A leucine that follows two glycines in a surface loop marked the middle of the binding site on the target, a bacterial DNA-binding protein. The binder was an 85-residue minibinder with three helices. All structures and outcomes described here were computed, and no affinity measurement supports them.

Target sequence: MSIPESVFTRLSAELPPVVARAAVPRLLGGLISAGTLANEDSAGTGPAGRFYLGKKAAYEREALVAWLRDRLSASKKAKPGRREAA

Starting binder sequence: EEEEEEEEDEEEIKIIEKELKVDDEEQKEKIEKFLRIILPGISKEEFEEIFEPFVKLFKENREANKRYLERKKAKAAAKEAAKKQ

Backbone model:
Amino acid sequence: MSIPESVFTRLSAELPPVVARAAVPRLLGGLISAGTLANEDSAGTGPAGRFYLGKKAAYEREALVAWLRDRLSASKKAKPGRREAA
Amino acid sequence: EEEEEEEEDEEEIKIIEKELKVDDEEQKEKIEKFLRIILPGISKEEFEEIFEPFVKLFKENREANKRYLERKKAKAAAKEAAKKQ
């Protein structure tokens, strides 16, 4: 069973407009760790538009939620690459 | 550009260290509290349906936290060695 879309809709409504990476685990109940975000950002696959407030990496709420939606939807597949030939 | 060197965020490192000490029961409680805030009135059946995908995420998050800490500790050791000269 996949994560319900209503979770992402509520996150868009409830999260602060700017979310520090260190705050993500607390704000999301541990759903995504700060280490996961840091590793994804380093690999170029993290939330779009990451910026810094001093030392602290930060994300716009909408970008974070979009990233979560894509990541959690793709995780249902054992190997996400494009399997379909067209 | 290939490698972004961000300043170390000591608060972030401490958060990750604490997360690695959280056991499965405590993690489940945190997720349930979160879901009840986000989806007030969520049924127990709905929670159970959502929880399976979260178990996979817990494993991935733990592994990512371990890798992140290893990298930060290695970078900190290298920085300290360079400062001492």
């Amino acid at each position: 069973m996949s994560i319900p879309e209503s979770v992402f809709t509520r996150l868009s409504a409830e999260l602060p407009p700017v979310v520090a990476r260190a705050a993500v685990p607390r704000l999301l109940g541990g759903l995504i760790s700060a280490g996961t975000l840091a590793n994804e950002d380093s690999a170029g696959t993290g939330p779009a538009g990451r910026f810094y407030l001093g030392k602290k990496a930060a994300y716009e709420r909408e970008a974070l939620v979009a990233w979560l939606r894509d990541r959690l939807s793709a995780s249902k597949k054992a190997k996400p690459g494009r399997r379909e030939a067209a | 550009e290939e490698e972004e060197e961000e300043e170390e965020d000591e608060e972030e490192i401490k958060i990750i260290e604490k997360e690695l000490k959280v056991d499965d029961e405590e993690q489940k409680e945190k997720i349930e509290k979160f879901l009840r805030i986000i989806l007030p009135g969520i049924s127990k059946e709905e929670f159970e349906e959502i929880f399976e995908p979260f178990v996979k995420l817990f494993k991935e998050n733990r592994e990512a936290n371990k890798r992140y800490l290893e990298r930060k500790k290695a970078k900190a050791a290298a920085k300290e060695a360079a400062k001492k000269q």

In the starting model, that leucine, Leu31 of the target, lay against Phe54 and Leu57 of the binder's third helix, which continued past target Thr36, Ala38 and Asn39. The second helix placed Phe34 and Ile38 against a patch around target Leu11, while acidic residues of the first helix paired with target Arg21 and Lys56. Each design introduced substitutions into the incumbent, the best binder up to that point, and was compared with it.

## Design 1: E11K, Q27D

Relative to the incumbent, the binder with E11K and Q27D was predicted to bind far worse. Binder Glu11, in the first helix, had formed a salt bridge with target Lys56, and Gln27, in the second, had grazed target Gly29 and Gly30. The variant had no reliable pose. A lysine facing Lys56 may have turned attraction into repulsion, although neither substitution was tested alone.

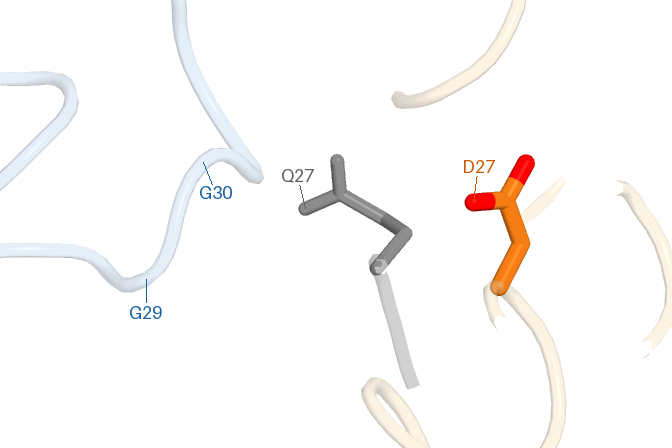
Q27D beside target Gly29 and Gly30, with the old side chain in gray, the new one in orange and the target's residues in blue. Only one of the repeated predictions is pictured each time, with dashes for its possible hydrogen bonds; only those that persist from model to model count as bonds in the text.

## Design 2: E11K, A64L, Y68F

Incorporating E11K, A64L and Y68F sharply reduced predicted affinity, and no dependable pose emerged. Besides reversing the charge at Glu11 again, this design altered the binder's third helix, where Ala64 had rested on target Thr36 and Tyr68 on target Gly35 and Ala38. Leucine may have been too bulky for the alanine's place, but the contributions could not be separated.

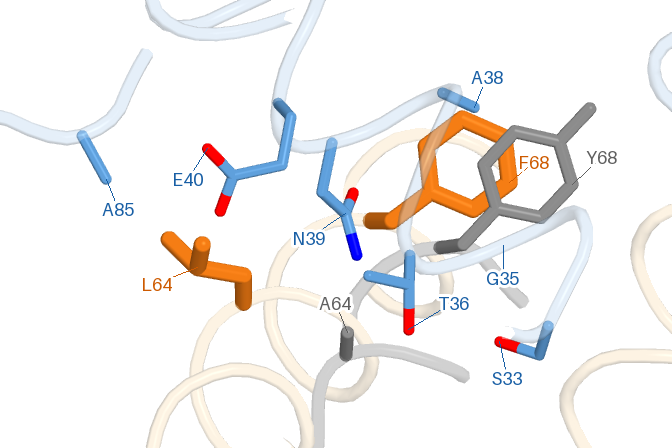
A64L and Y68F near target Gly35, Thr36, Ala38 and Asn39.

## Design 3: E6I, E8S

The modeling suggested that E6I with E8S greatly loosened binding. In the first helix, binder Glu6 had made no lasting contact and Glu8 had only brushed target Lys55. The variant could not be placed with confidence. Removing negative charge near the target's lysines might have mattered, but such sparse contacts did not explain so large a loss.

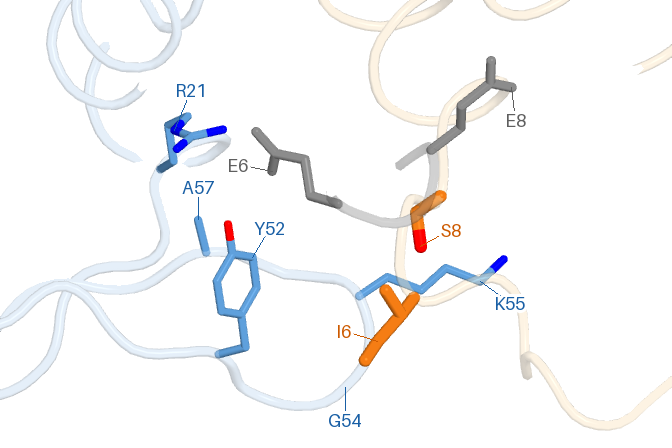
E6I and E8S, laid onto the earlier design's pose, near target Arg21, Tyr52 and Lys55.

## Design 4: K72L

The predicted outcome of K72L for engagement of the target was an improvement. Neither lysine nor leucine at this third-helix position touched the target steadily. Elsewhere, binder Glu19 left target Pro25 and hydrogen-bonded to Ser33 and the Gly35 backbone, and binder Glu12 met target Ala38, while binder Ile16 and Leu57 lost their packing on target Ala34 and Leu31, respectively. The benefit was presumably indirect, and K72L was carried forward.

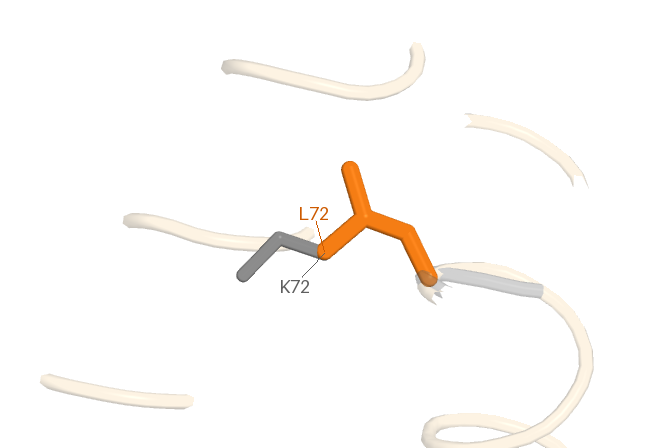
K72L, with the old binder laid onto the new pose and no target residue close enough to be drawn.

## Design 5: N61Q, Y68A

In terms of predicted binding, N61Q with Y68A was a long step backward. Binder Asn61 had lain against target Thr36 and hydrogen-bonded to target Arg71, while the Tyr68 ring had covered target Ala38, Asn39 and Ser42. No trustworthy pose remained. Alanine could hardly cover the same surface, and the longer glutamine may have misplaced its amide.

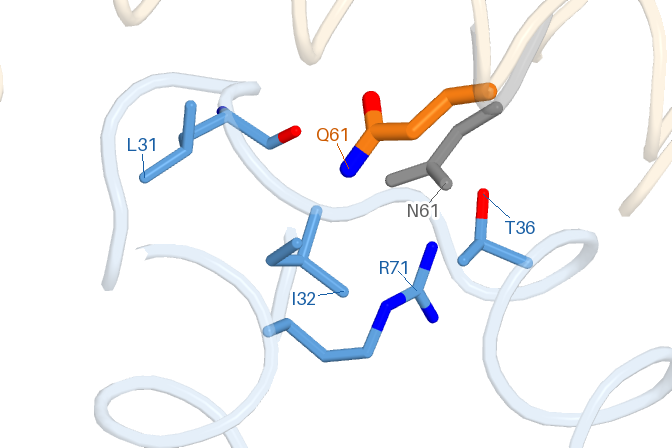
N61Q, laid onto the earlier design's pose, near target Leu31, Ile32, Thr36 and Arg71.

## Design 6: E7R, I38V, P53N

E7R, I38V and P53N together amounted to a severe downgrade in computed binding, leaving the pose uncertain. Binder Glu7 had paired with target Lys55, Ile38 had packed against target Val7 and Arg10, and Pro53 had touched target Ile3. Charge reversal, a shortened hydrophobic side chain and a polar amide beside Ile3 were each plausible causes.

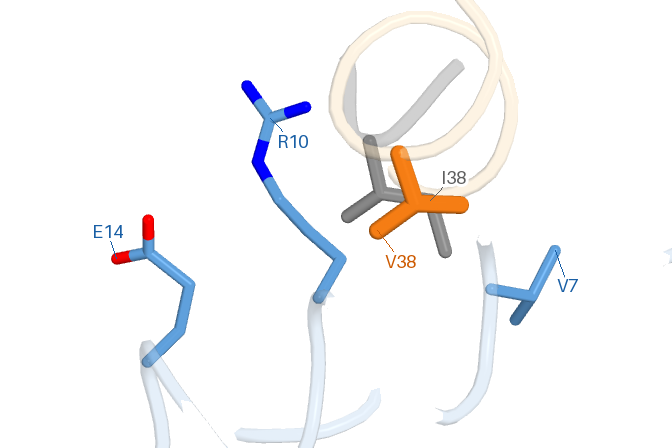
I38V beside target Val7, Arg10 and Glu14.

## Design 7: E1S

Compared with the incumbent, the E1S binder was predicted to bind better. The binder's first residue made no steady contact as either glutamate or serine, so the contacts offered no explanation. Serine often caps the start of a helix well, which might have helped in this very acidic stretch. E1S was retained.

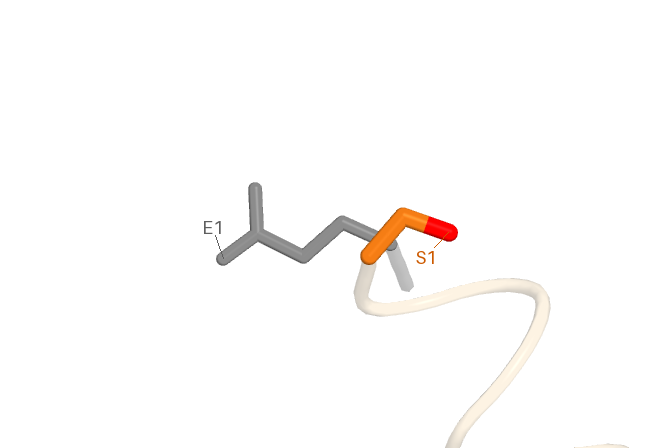
E1S, with no target residue close enough to be drawn.

## Design 8: Y68F

Introducing Y68F alone lowered predicted affinity substantially. Binder Tyr68 had spanned target Ala38, Asn39 and Ser42, whereas phenylalanine reached only Ala38. Hydrogen bonds from binder Glu19 to target Ser33 and from the binder Ala64 backbone to target Asn39 also disappeared, although binder Leu39 gained target Pro4. In this background, removing the hydroxyl appeared to unseat the ring and nearby polar contacts.

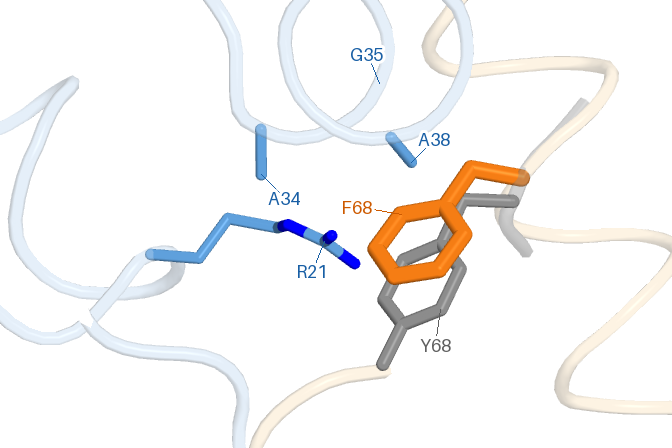
Y68F, with the old binder laid onto the new pose, near target Arg21, Ala34, Gly35 and Ala38.

## Design 9: E26Y

The calculations indicated that E26Y weakened binding greatly. Binder Glu26, in the second helix, had no persistent contact with the target, yet the tyrosine variant lacked a credible pose. The contacts did not account for this result.

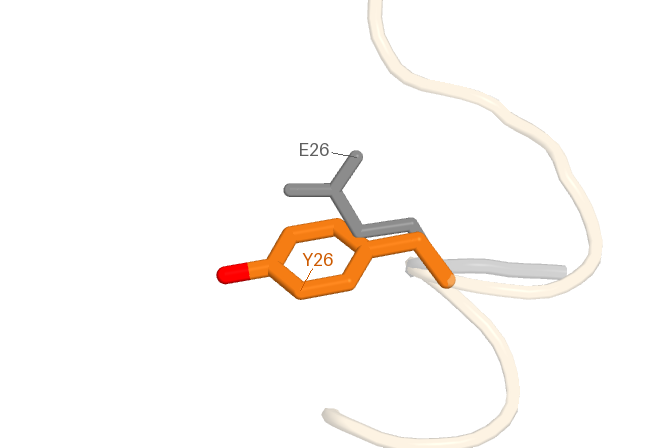
E26Y, with no target residue near enough to be shown.

## Design 10: I37R, F58Y

For engagement of the target, I37R with F58Y brought a large predicted gain. Binder Ile37 had scarcely reached target Arg10, whereas arginine at this second-helix position formed a salt bridge with target Glu14. Binder Tyr58, like the phenylalanine before it, only skimmed target Gly30 and Leu31. Binder Gln27 also settled against target Gly30 and hydrogen-bonded to the Gly29 backbone. The new charge pair was an attractive explanation, but neither substitution was isolated. Both were carried forward.

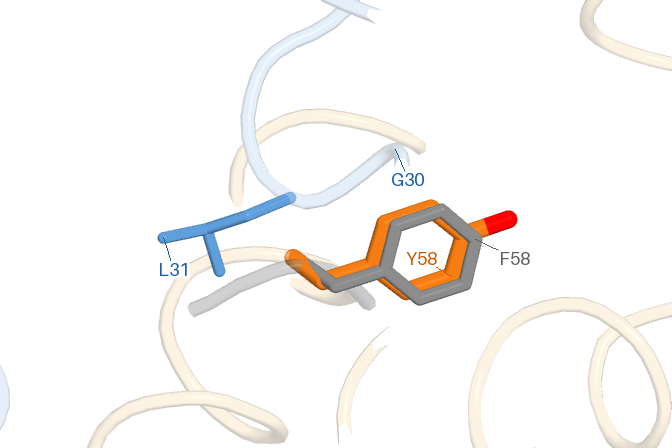
F58Y beside target Gly30 and Leu31.

## Design 11: P53I, K59L, Y68F

In predicted binding, the combination of P53I, K59L and Y68F was an improvement over the incumbent. Binder Pro53 had by now lain against target Lys76, with a backbone hydrogen bond to Ser75. Isoleucine kept these interactions and added packing on target Ile3, which binder Ile50 also gained and Phe54 lost. Position 59 stayed clear of the target.

Binder Phe68 this time covered target Ala38, Asn39 and Ser42, as tyrosine had, so the hydroxyl was dispensable in this background. Replacing proline may have steadied the third helix while supplying hydrophobic surface, but the credit could not be assigned. All three substitutions were kept.

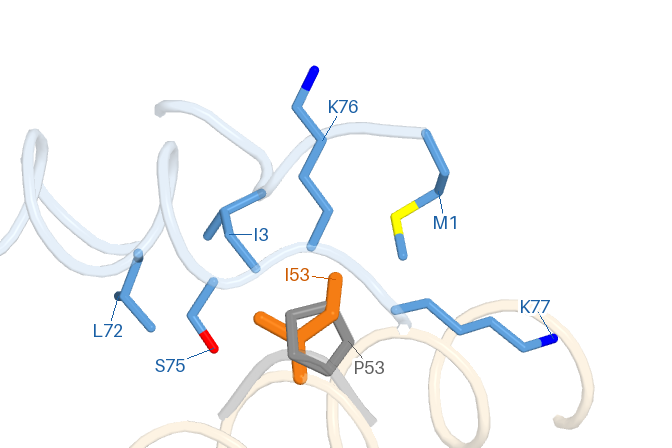
P53I among target Met1, Ile3, Leu72, Ser75 and Lys76.

## Design 12: E19R, Q27Y

E19R with Q27Y represented a major downgrade in modeled binding, and no convincing pose was found. Binder Glu19 had accepted hydrogen bonds from target Ser33 and the backbone of Ala34 and Gly35, at the start of a helix, where a carboxylate is well suited. Arginine could not fill that role. Tyrosine may likewise have fitted poorly where binder Gln27 had bonded to the backbone of target Gly29 and Gly30.

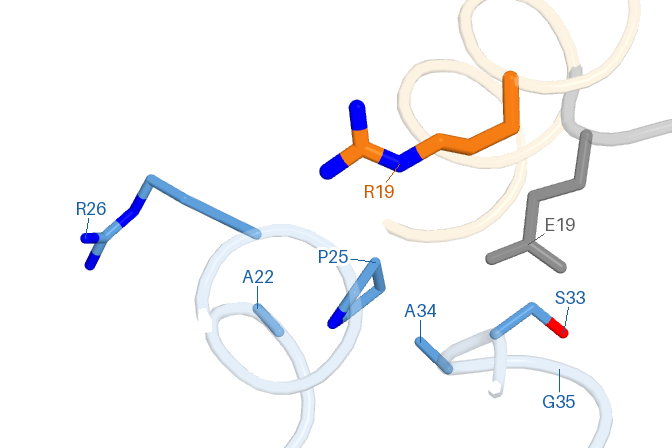
E19R near target Arg26, Ser33, Ala34 and Gly35.

## Design 13: E12D, R71K

Relative to the incumbent, the binder with E12D and R71K was predicted to bind about equally well. The shorter Asp12 only grazed target Arg21 and Ala38, giving up the glutamate's salt bridge and packing. Binder Lys71 lost the hydrogen bond that arginine had made to target Asn39. These interactions therefore seemed to contribute little, and the incumbent was unchanged.

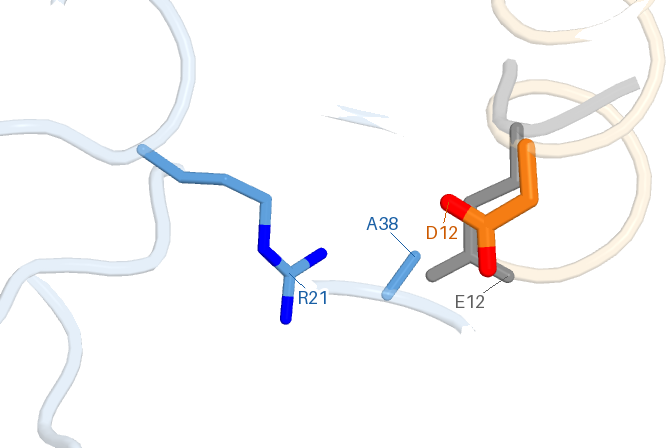
E12D beside target Arg21 and Ala38.

## Design 14: I15E, F34I

Incorporating I15E and F34I cut predicted affinity heavily. Binder Phe34 had packed on target Leu11, Leu28 and Gly29; isoleucine kept the latter two and touched Leu31 but no longer reached Leu11. Nearby, binder Ile38 shifted from target Val7 toward Leu11 and Glu14. Binder Glu15 lay on target Ala34, which Ile15 had hardly touched. The smaller residue 34 may have underfilled the hydrophobic patch, although the new charge at position 15 could also have been responsible.

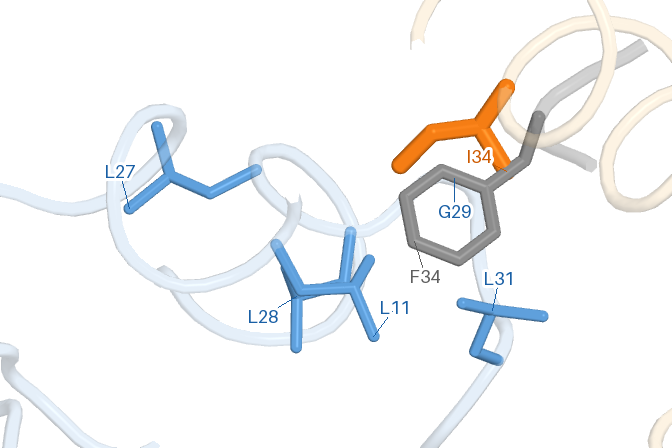
F34I among target Leu11, Leu27, Leu28, Gly29 and Leu31.

## Design 15: K56A

The modeled complex suggested that K56A left binding essentially unchanged. Binder Lys56, in the third helix, had made only glancing contact with target Ser75 and Lys76, and alanine made no steady contact. Binder Glu52 gained a salt bridge with target Lys76, without evident net benefit. The substitution was not adopted.

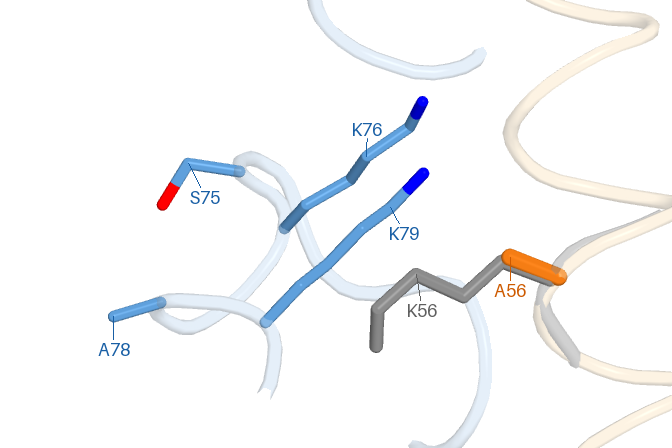
K56A near target Ser75, Lys76, Ala78 and Lys79.

## Design 16: I50V, I53W, K56L

The computed outcome of I50V, I53W and K56L was a large loss of engagement. Binder Val50 touched target Met1 in place of Ile3 and Pro4. Binder Trp53 still packed on target Ile3 but lost Lys76 and the backbone hydrogen bond to Ser75, while Leu56 made no steady contact. Binder Leu57 moved from target Arg71 and Leu72 to Leu31. Since position 56 had tolerated alanine, the altered sizes at positions 50 and 53 were the likelier causes.

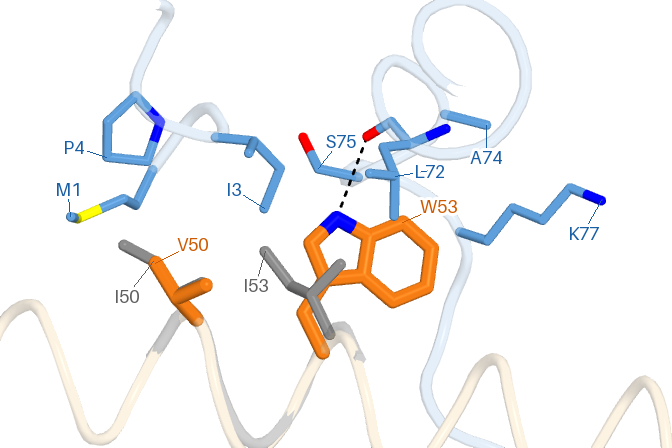
I53W and I50V near target Met1, Ile3, Pro4 and Ser75.

## Design 17: I16Y, K30N, F68N

In terms of predicted binding, I16Y, K30N and F68N fell far behind the incumbent. Binder Tyr16 stayed on target Gly35, and position 30 still only brushed target Gly29. Binder Asn68 hydrogen-bonded to target Asn39 but gave up the ring's packing across Ala38, Asn39 and Ser42. The salt bridges to target Lys55 and Arg21 were also lost. A small polar side chain was probably a poor replacement for the ring, though it was not tested alone.

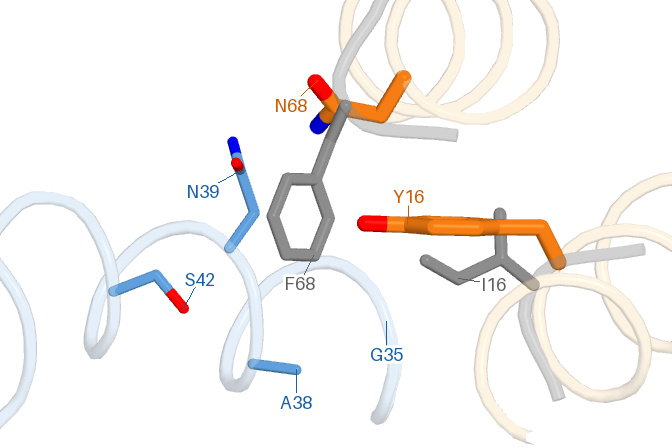
F68N and I16Y near target Gly35, Ala38, Asn39 and Ser42.

## Design 18: E7K, K30E, F68I

E7K, K30E and F68I together were a steep downgrade in expected binding. Binder Lys7 lost the glutamate's salt bridge with target Lys55, and binder Glu30 came to rest on target Gly29. Binder Ile68 kept only Asn39 of the target surface that phenylalanine had covered. As in earlier designs, both a positive residue at position 7 and a nonaromatic one at position 68 accompanied a loss, and either could have contributed.

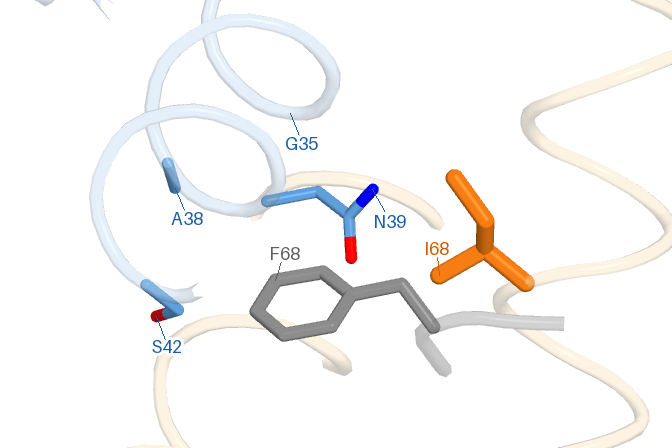
F68I near target Gly35, Ala38, Asn39 and Ser42.

## Design 19: E49D

Against the incumbent, the E49D binder was predicted to bind about the same. Aspartate packed on target Met1 as glutamate had, and binder Phe54 regained target Ile3. Side-chain length appeared to matter little at this edge of the interface, and the substitution was not retained.

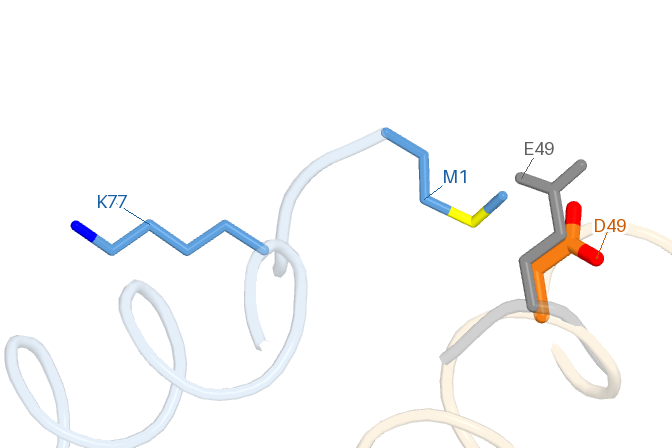
E49D near target Met1 and Lys77.

## The final binder and the target's preferences

The best binder overall was design 11, which had accumulated E1S, I37R, P53I, F58Y, K59L, Y68F and K72L. It was predicted to bind far better than the starting binder, and its interface was modeled with confidence.

Final binder sequence: SEEEEEEEDEEEIKIIEKELKVDDEEQKEKIEKFLRRILPGISKEEFEEIFEIFVKLYLENREANKRFLERLKAKAAAKEAAKKQ

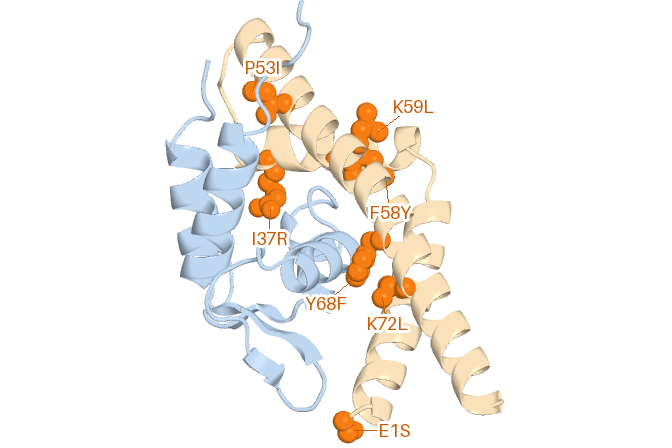
The whole final complex, with the target in pale blue, the binder in pale orange and the side chains that differ from the start as orange spheres.

The predictions favored a hydrophobic center, with binder Phe34 and Ile38 on the target's Val7, Leu11 and Leu28 patch, isoleucines at positions 50 and 53 against target Ile3, and binder Phe54 and Leu57 around target Leu31 and Leu72. Position 68 appeared to need an aromatic ring over target Ala38, Asn39 and Ser42, with the merit of phenylalanine depending on the background. Around this center, the favored binder placed Glu7 against target Lys55, Glu19 at target Ser33 to Gly35, Gln27 on the glycine loop and Arg37 against target Glu14.

The predictions argued against positive charge at binder positions 7, 11 and 19, smaller side chains at 34, 38, 50 and 68, and tryptophan at 53, although these inferences came from combined substitutions. Positions 12, 49, 56 and 71 tolerated the changes in the neutral designs. Positions away from the target could not be assumed free to vary, since E1S and K72L improved predicted binding while E26Y greatly reduced it.